# An antibody Fv against RepA, the Enterococcus replication initiator

The target is replication initiator protein A (RepA) from Enterococcus, and the binder is an antibody Fv made of a VH and a VL chain, each numbered sequentially.

Target sequence: MLKNKFKATDVLAQATFHMPKLLFIKSSKYYSMSAQAKYAYSLLNEYLEEALIEKRIDEKKQVYISYTNQELAILLNVSEEEIEEIKNELEDYDLLTIEFGRIYLKELIATIEDVHSYQYQNSFLIHGQDEV

Starting design: VH: EVQLVESGGGLVQPGGSLRLSCAASGFTFEDKHMSWVRQAPGKGLEWVSLINAAGDSTYYADSVKGRFTISRDNSKNTLYLQMNSLRAEDTAVYYCARDPRKSINGIFDVWGQGTLVTVSS VL: DIQMTQSPSSLSASVGDRVTITCQASQDIDNYLNWYQQKPGKAPKLLIYDATSLHTGVPSRFSGSGSGTDFTFTISSLQPEDIATYYCQQGFSSSLTFGQGTKVEIK

In silico complex, binder last:
Amino acid sequence: MLKNKFKATDVLAQATFHMPKLLFIKSSKYYSMSAQAKYAYSLLNEYLEEALIEKRIDEKKQVYISYTNQELAILLNVSEEEIEEIKNELEDYDLLTIEFGRIYLKELIATIEDVHSYQYQNSFLIHGQDEV
Amino acid sequence: EVQLVESGGGLVQPGGSLRLSCAASGFTFEDKHMSWVRQAPGKGLEWVSLINAAGDSTYYADSVKGRFTISRDNSKNTLYLQMNSLRAEDTAVYYCARDPRKSINGIFDVWGQGTLVTVSS
Amino acid sequence: DIQMTQSPSSLSASVGDRVTITCQASQDIDNYLNWYQQKPGKAPKLLIYDATSLHTGVPSRFSGSGSGTDFTFTISSLQPEDIATYYCQQGFSSSLTFGQGTKVEIK
Repeated sequence: MLKNKFKATDVLAQATFHMPKLLFIKSSKYYSMSAQAKYAYSLLNEYLEEALIEKRIDEKKQVYISYTNQELAILLNVSEEEIEEIKNELEDYDLLTIEFGRIYLKELIATIEDVHSYQYQNSFLIHGQDEV
Repeated sequence: EVQLVESGGGLVQPGGSLRLSCAASGFTFEDKHMSWVRQAPGKGLEWVSLINAAGDSTYYADSVKGRFTISRDNSKNTLYLQMNSLRAEDTAVYYCARDPRKSINGIFDVWGQGTLVTVSS
Repeated sequence: DIQMTQSPSSLSASVGDRVTITCQASQDIDNYLNWYQQKPGKAPKLLIYDATSLHTGVPSRFSGSGSGTDFTFTISSLQPEDIATYYCQQGFSSSLTFGQGTKVEIK
């Protein structure tokens, strides 16, 4: 019995979190983001549900994250200096804004070209600009 | 040259109203958050109000909430402060300040020269 | 509101002296702490933002350190033009607050 190799039954039982595929599509404006920023965005996106459960919702019904740099460094397994670099990069890509210590994560925006490129590559990332 | 120029200060009786203006030049005004900060004679700085770049989020110090209204006209590069129900403790030099980043962090990198408001009977 | 307490309220030092001003927040404000200089009769001027970052055009003798609740502002070698009142200010809360100020004078 090979304990360190995946068995077929183990593959389906794996716990995972999601990285948005749009971050990796060549046509996407997000393609040039650093690996570290893509990682951080993906993890922070997963933490939005916890923020909602903790009722971190402003008067406009927007969910916010209120981790300090020290807490973020622990959650993302990076240094506090790297957290500042990550925040700046995500802000430059319009994926994050901070309003008085509240971190607002912003939705990825896919163009029609991005959706077409993704489907051609057999990808199934579905993030649009339109919520209709 | 980046400039902020305040106007509209003056002498007013308690209970009166004034409207301050801040004319901005030398930068893209519509991209910047803007704030009012005041300083009573011989005293320290006191934050008054902030408005985001789009003008759809406003923030106020508790001392002025309900009496003061911050607004902006991005087509005129102008910030405003409508001050109602003025009190003696509102006497101060009022500064217009720019918060230049996309996030609202309360970092004021450019200040005007200030305009004096005196509330006295 | 988050209270910002500066120490000392005033100080007098000689040209060339190292000057240290502290600022204490009533709660954890992460690194959302800015430092301003105000010369008599003038508007404030931003020196340091996010606790440690030197604003463009500010001389390197000015520095800041700290995070959380305890912050320090330092002038490594005091110059005559540094006569001013210095303020810390937090940007963590949507109710922004300044410290009471520290007046720096030359002996």

Every structure and every outcome below is a prediction model's view of the interface; none of it was measured in a lab.

## CDR-L1 and CDR-L3, the VL loops

The first step makes three VL substitutions in the starting design: D30H, G91F and S94M. Asp30 packs against target Thr68 and Asn69, and its side chain hydrogen-bonds to the backbone of Asn69. Gly91 only grazes target Phe100, while Ser94 packs against it. Is predicted binding gained or reduced with this trio?

Result: Reduced, and by a large margin. The model no longer settles on a confident placement for the binder, so there are no new contacts to read. All three new side chains are bulkier than the old ones, which may crowd the loops, but the step can't say which one matters most. The starting design remains the current lead.

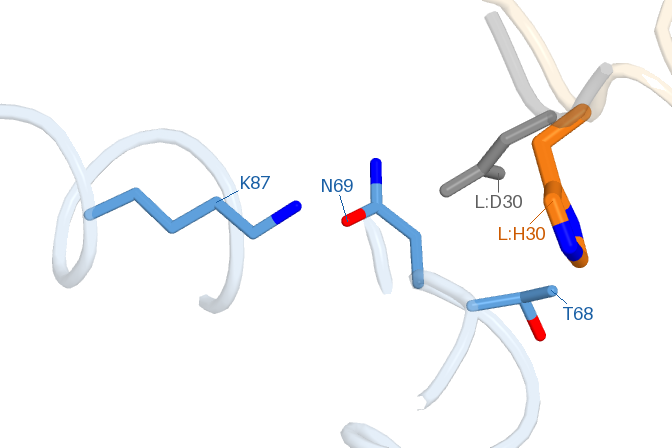
Close-up of VL D30H laid onto the earlier design's pose, with the old side chain in gray, the new one in orange and target residues Thr68, Asn69 and Lys87 in blue. Only one of the repeated predictions is pictured each time, with dashes for its possible hydrogen bonds; only those that persist from model to model count as bonds in the text.

## CDR-H2 and CDR-H3, the VH loops

Now the heavy chain, with Y59Q, S103G and N105D together. VH Tyr59 packs on target Phe100. VH Ser103 is busier: its side chain hydrogen-bonds to target Glu91 and to the backbone of Ile98, its own backbone hydrogen-bonds to Glu91, and it packs on Ile98. VH Asn105 makes only marginal contact with Ile98. Rate the combination as positive, negative or null for predicted affinity.

Result: Negative, most likely, and strongly so. Again no trustworthy pose emerges. A plausible reason is that Gln has no aromatic ring to offer Phe100 and Gly has no side chain to hydrogen-bond with, though the three effects can't be separated. The current lead is unchanged.

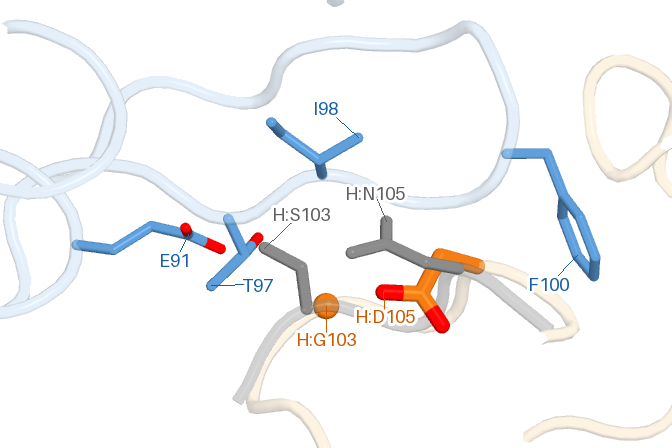
Close-up of VH S103G and N105D, with target residues Glu91, Thr97, Ile98 and Phe100.

The next step combines VH T28D, VH I104L and VL H55Q. Neither VH Thr28 nor VL His55 holds a steady contact with the target. VH Ile104 does: it shares backbone-to-backbone hydrogen bonds with target Ile98 and Phe100, and packs on Glu99 and Phe100. Is predicted binding better after these substitutions, or not?

Result: Not better; about the same. VH Leu104 keeps every contact Ile104 had, and positions 28 and 55 still touch nothing steadily. Leu and Ile are similar in size and equally greasy, which probably explains the easy swap. The starting design stays the current lead.

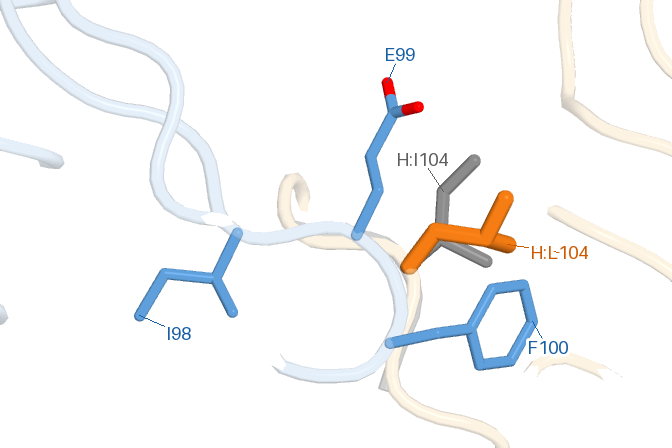
Close-up of VH I104L, with target residues Ile98, Glu99 and Phe100.

Next come VH K102R, VL D30G and VL S94L. VH Lys102 packs on target Glu91. VL Asp30 and Ser94 have the roles already described, at Thr68 and Asn69 and at Phe100. Might this variant be expected to bind the target more poorly?

Result: Yes, much poorer binding is expected, and the predicted pose is lost. Arg keeps the positive charge of Lys, whereas Gly removes the side chain that hydrogen-bonds to Asn69, so the VL side may be the likelier culprit. That is only an inference from a bundle of three. The current lead holds.

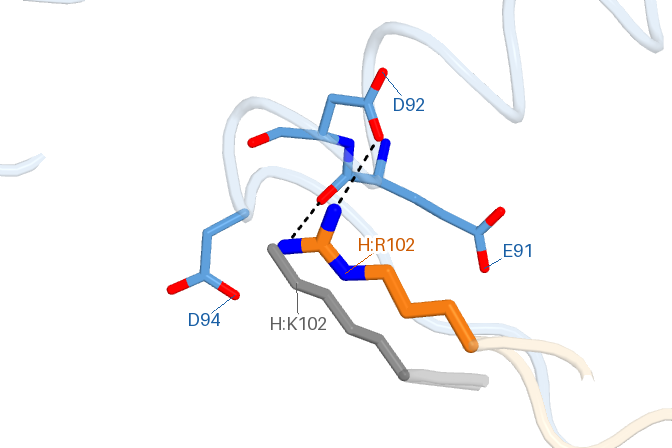
Close-up of VH K102R, with target residues Glu91, Asp92 and Asp94.

A single VH substitution follows: S57K. VH Ser57 hydrogen-bonds to target Lys60 through its side chain. Is predicted binding gained or reduced with S57K?

Result: Neither; it's about unchanged. VH Lys57 packs on target Lys60 and Glu99 and forms a salt bridge with Glu99, while VL Tyr32 now packs on Ile98. The new attraction to Glu99 may be offset by the lost hydrogen bond and by placing one Lys beside another. S57K is not carried forward.

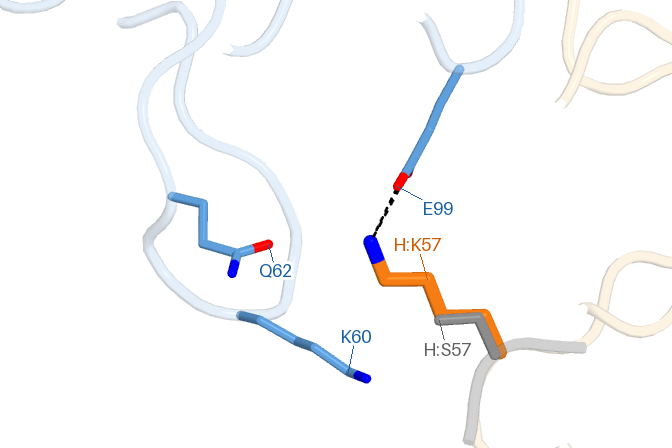
Close-up of VH S57K, with target residues Lys60, Gln62 and Glu99.

## VL Asp30 and Gly91

This step changes VL D30L alone. In the current lead, Asp30 still packs on target Thr68 and Asn69 and hydrogen-bonds to the Asn69 backbone. Rate D30L as positive, negative or null for predicted affinity.

Result: Negative, most likely, with a large drop and no confident pose. Leu's side chain can't form hydrogen bonds, so the link to Asn69 would be lost, a likely reason for the fall. The starting design is still the current lead.

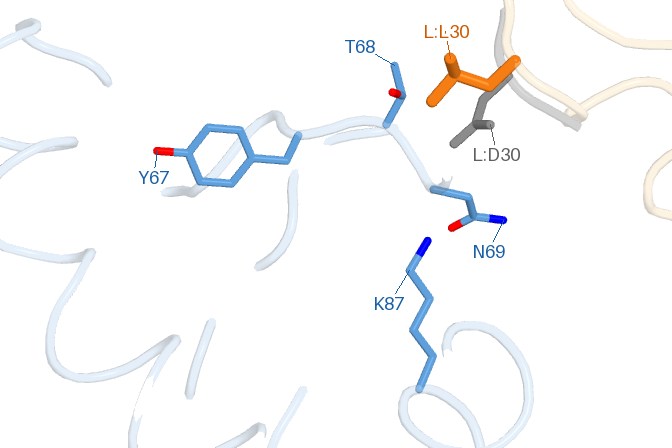
Close-up of VL D30L laid onto the earlier design's pose, with target residues Tyr67, Thr68, Asn69 and Lys87.

VL G91L is also tried by itself. Gly91 has only a glancing contact with target Phe100. Is predicted binding better after G91L, or not?

Result: Not. It's plainly worse, though not a collapse. VL Leu91 brushes target Phe100 and Gly101, and VL Tyr32 gains packing on Phe100. Those contacts don't explain the loss; perhaps the added bulk strains a spot that suits Gly. The current lead stays put.

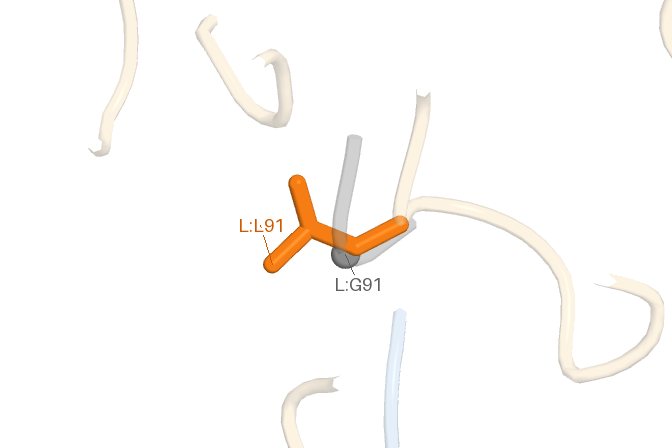
Close-up of VL G91L, with no target residue drawn.

## The tip of CDR-H3

VH I104L returns, this time alone. Ile104 hydrogen-bonds backbone to backbone with target Ile98 and Phe100 and packs on Glu99 and Phe100. Might the I104L variant be expected to bind the target more poorly?

Result: No; binding should be similar. The contacts are identical, as expected for two hydrophobic side chains of like size. The current lead doesn't change.

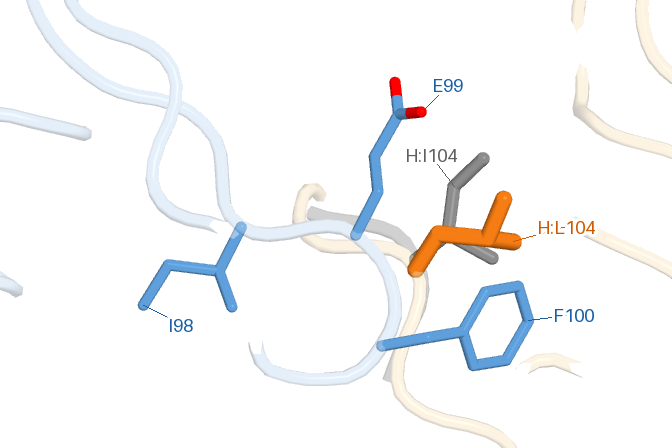
Close-up of VH I104L by itself, with target residues Ile98, Glu99 and Phe100.

The following step joins VH I104L with VH N105Q and VL D30N. VH Asn105 barely reaches target Ile98, and VL Asp30 packs on Thr68 and Asn69 and hydrogen-bonds to the Asn69 backbone. Is predicted binding gained or reduced with the three together?

Result: Gained, plainly. VL Asn30 keeps the hydrogen bond to the Asn69 backbone and the packing on Asn69, while VL Asp28 takes up packing on Thr68. VH Gln105 lightly touches Ile98 and Phe100. There are losses too: VH Leu50 no longer packs on Phe100, and VL Asn31 trades its hydrogen bond to Glu84 for packing. I104L alone was neutral, so the gain probably involves Gln105, Asn30 or the combination. One possible reason is that Asn keeps Asp's size and polarity without adding negative charge near an acidic surface. All three substitutions carry forward as the current lead.

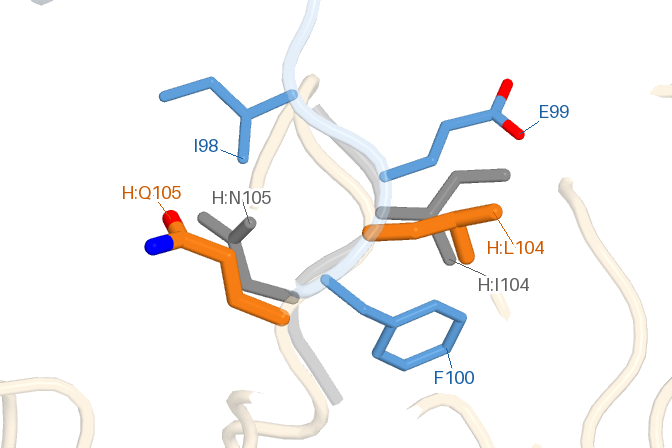
Close-up of VH I104L and N105Q, with target residues Ile98, Glu99 and Phe100.

On that background comes VH S103K. Ser103 still hydrogen-bonds to target Glu91 through both side chain and backbone, hydrogen-bonds to the Ile98 backbone and packs on Ile98. Rate S103K as positive, negative or null for predicted affinity.

Result: Positive, most likely, by a plain margin. VH Lys103 forms a salt bridge with Glu91, hydrogen-bonds to Asn88, packs on Glu91 and Ile98, and keeps the backbone hydrogen bond to Glu91. VH Gln105 now packs on Ile98, and VL Tyr32 hydrogen-bonds to Glu84. A positive charge meeting Glu91 is the likely driver. S103K joins the current lead.

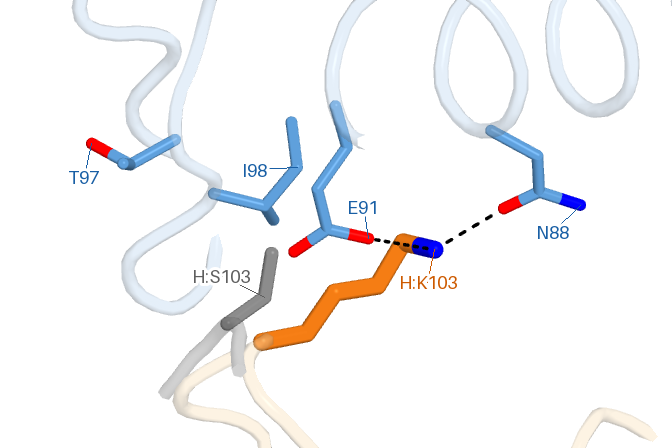
Close-up of VH S103K, with target residues Asn88, Glu91, Thr97 and Ile98.

## VL Tyr32 and the CDR-L3 loop

Next is VL Y32F, which removes a single hydroxyl group. Tyr32 hydrogen-bonds to target Glu84 and Lys87 and packs on Glu84. Is predicted binding better after Y32F, or not?

Result: Not. It's far worse, and the whole pose shifts. VL Phe32 packs on target Gly101 instead. VH Lys103 loses its backbone hydrogen bond to Glu91, and VH Leu104 loses its backbone bonding with Ile98 and its packing on Glu99. Without the hydroxyl, Phe can't make Tyr's side-chain hydrogen bonds, a likely cause. The current lead keeps Tyr32.

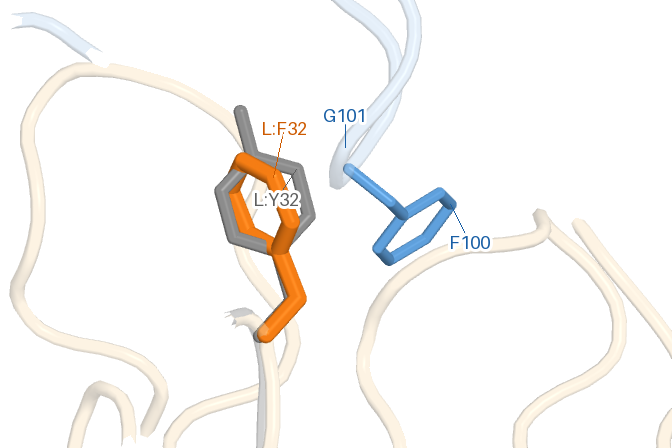
Close-up of VL Y32F, with the old binder laid onto the new pose and target residues Phe100 and Gly101.

Three VL substitutions to Leu come together: F92L, S93L and S94L. Phe92 shares a backbone-to-backbone hydrogen bond with target Gly101 and packs on it. Ser93 scarcely meets Phe100, and Ser94 packs on it. Might this variant be expected to bind the target more poorly?

Result: Yes, much poorer binding is expected, with no reliable pose. Losing an aromatic ring and two small polar residues may both hurt, but the step doesn't separate them. The current lead stands.

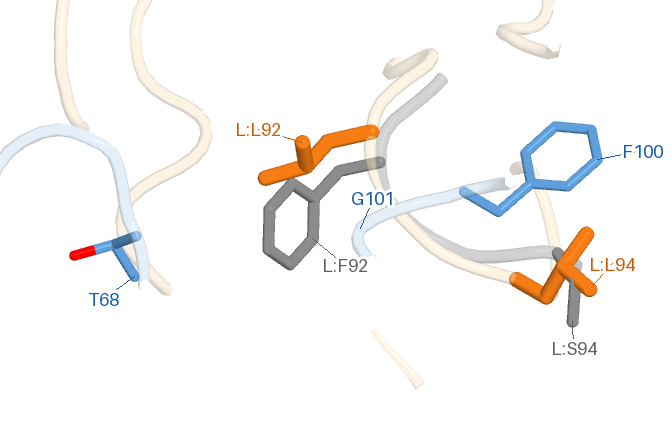
Close-up of VL F92L and S94L, with target residues Thr68, Phe100 and Gly101.

## VH position 103

Here VH D56I, S57T and K103R are combined. In the current lead, Asp56 and Ser57 each make only slight contact with target Lys60, while Lys103 has its salt bridge to Glu91, its hydrogen bond to Asn88 and its packing. Is predicted binding gained or reduced?

Result: Reduced, plainly. VH Arg103 reaches salt bridges with both Glu84 and Glu91 and still hydrogen-bonds to Asn88, but the backbone hydrogen bond to Glu91 goes, as does VH Gln105's packing on Ile98. The contacts don't settle the cause, and any of the three substitutions could contribute. The current lead is kept.

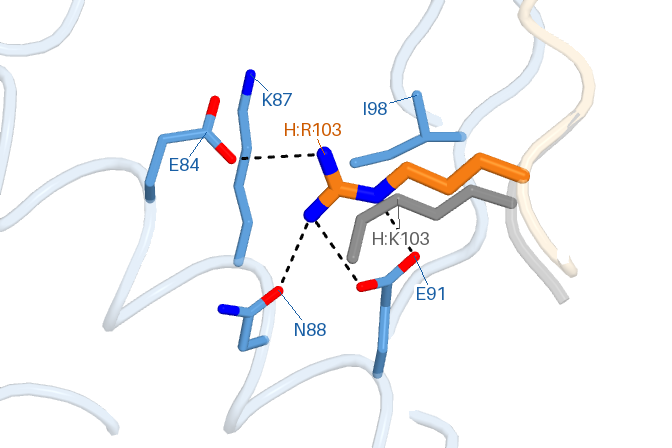
Close-up of VH K103R, with target residues Glu84, Lys87, Asn88, Glu91 and Ile98.

VH K103H then tests the same position alone, against the same Lys103 contacts. Rate K103H as positive, negative or null for predicted affinity.

Result: Negative, most likely, and by a large margin. VH His103 hydrogen-bonds to target Asn88 and Glu91 and packs on Lys87 and Ile98, but the salt bridge is gone. So is VL Tyr32's hydrogen bond to Glu84. His is mostly uncharged at neutral pH, so it is probably a weaker partner for Glu91. The current lead keeps Lys103.

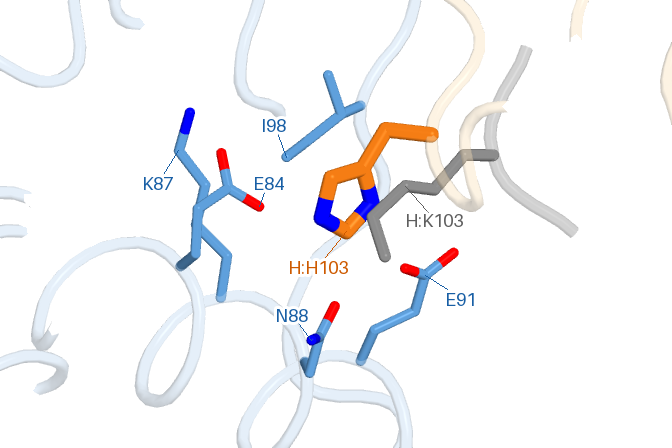
Close-up of VH K103H, with target residues Glu84, Lys87, Asn88, Glu91 and Ile98.

## The final design

The best design overall carries VH S103K, I104L and N105Q plus VL D30N. It is predicted to bind far better than the start, with moderate confidence in its interface.

Final design: VH: EVQLVESGGGLVQPGGSLRLSCAASGFTFEDKHMSWVRQAPGKGLEWVSLINAAGDSTYYADSVKGRFTISRDNSKNTLYLQMNSLRAEDTAVYYCARDPRKKLQGIFDVWGQGTLVTVSS VL: DIQMTQSPSSLSASVGDRVTITCQASQDINNYLNWYQQKPGKAPKLLIYDATSLHTGVPSRFSGSGSGTDFTFTISSLQPEDIATYYCQQGFSSSLTFGQGTKVEIK

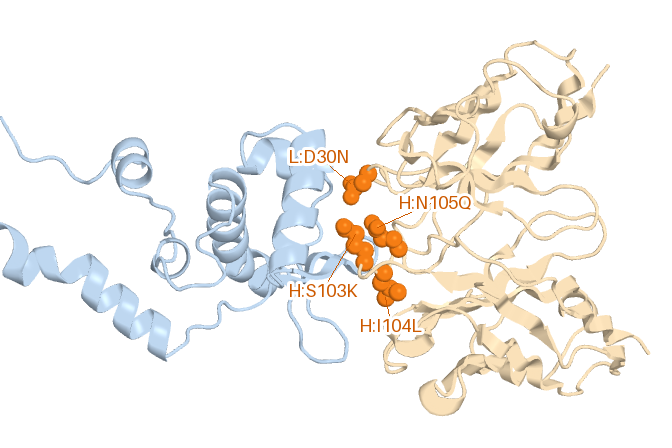
The whole final complex, with the target in pale blue, the binder in pale orange and the side chains that differ from the start as orange spheres.

## What this target wants from a binder

The predictions favor a positively charged VH 103 facing target Glu91 and Asn88. Lys beats Ser and His there in single swaps; Arg is less certain, because it was tried only alongside other changes. Next door, VH 104 wants a medium-sized hydrophobic residue, with Ile and Leu interchangeable. Gln at VH 105 arrived in a winning set, so its own share is unknown.

On VL, position 30 favors a small polar side chain that can hydrogen-bond to the Asn69 backbone. Leu alone is strongly disfavored, and Asn looks at least acceptable. Position 32 wants Tyr, hydroxyl included, for Glu84 and Lys87. Position 91 is best left as Gly.

Around target Phe100 and Gly101, the predictions favor keeping VH Tyr59, VL Phe92 and VL Ser94, though these were changed only in groups. VH 57 tolerates Lys without benefit. Above all, avoid greasy replacements where a polar side chain is hydrogen-bonding, and don't judge a substitution by its contact list alone.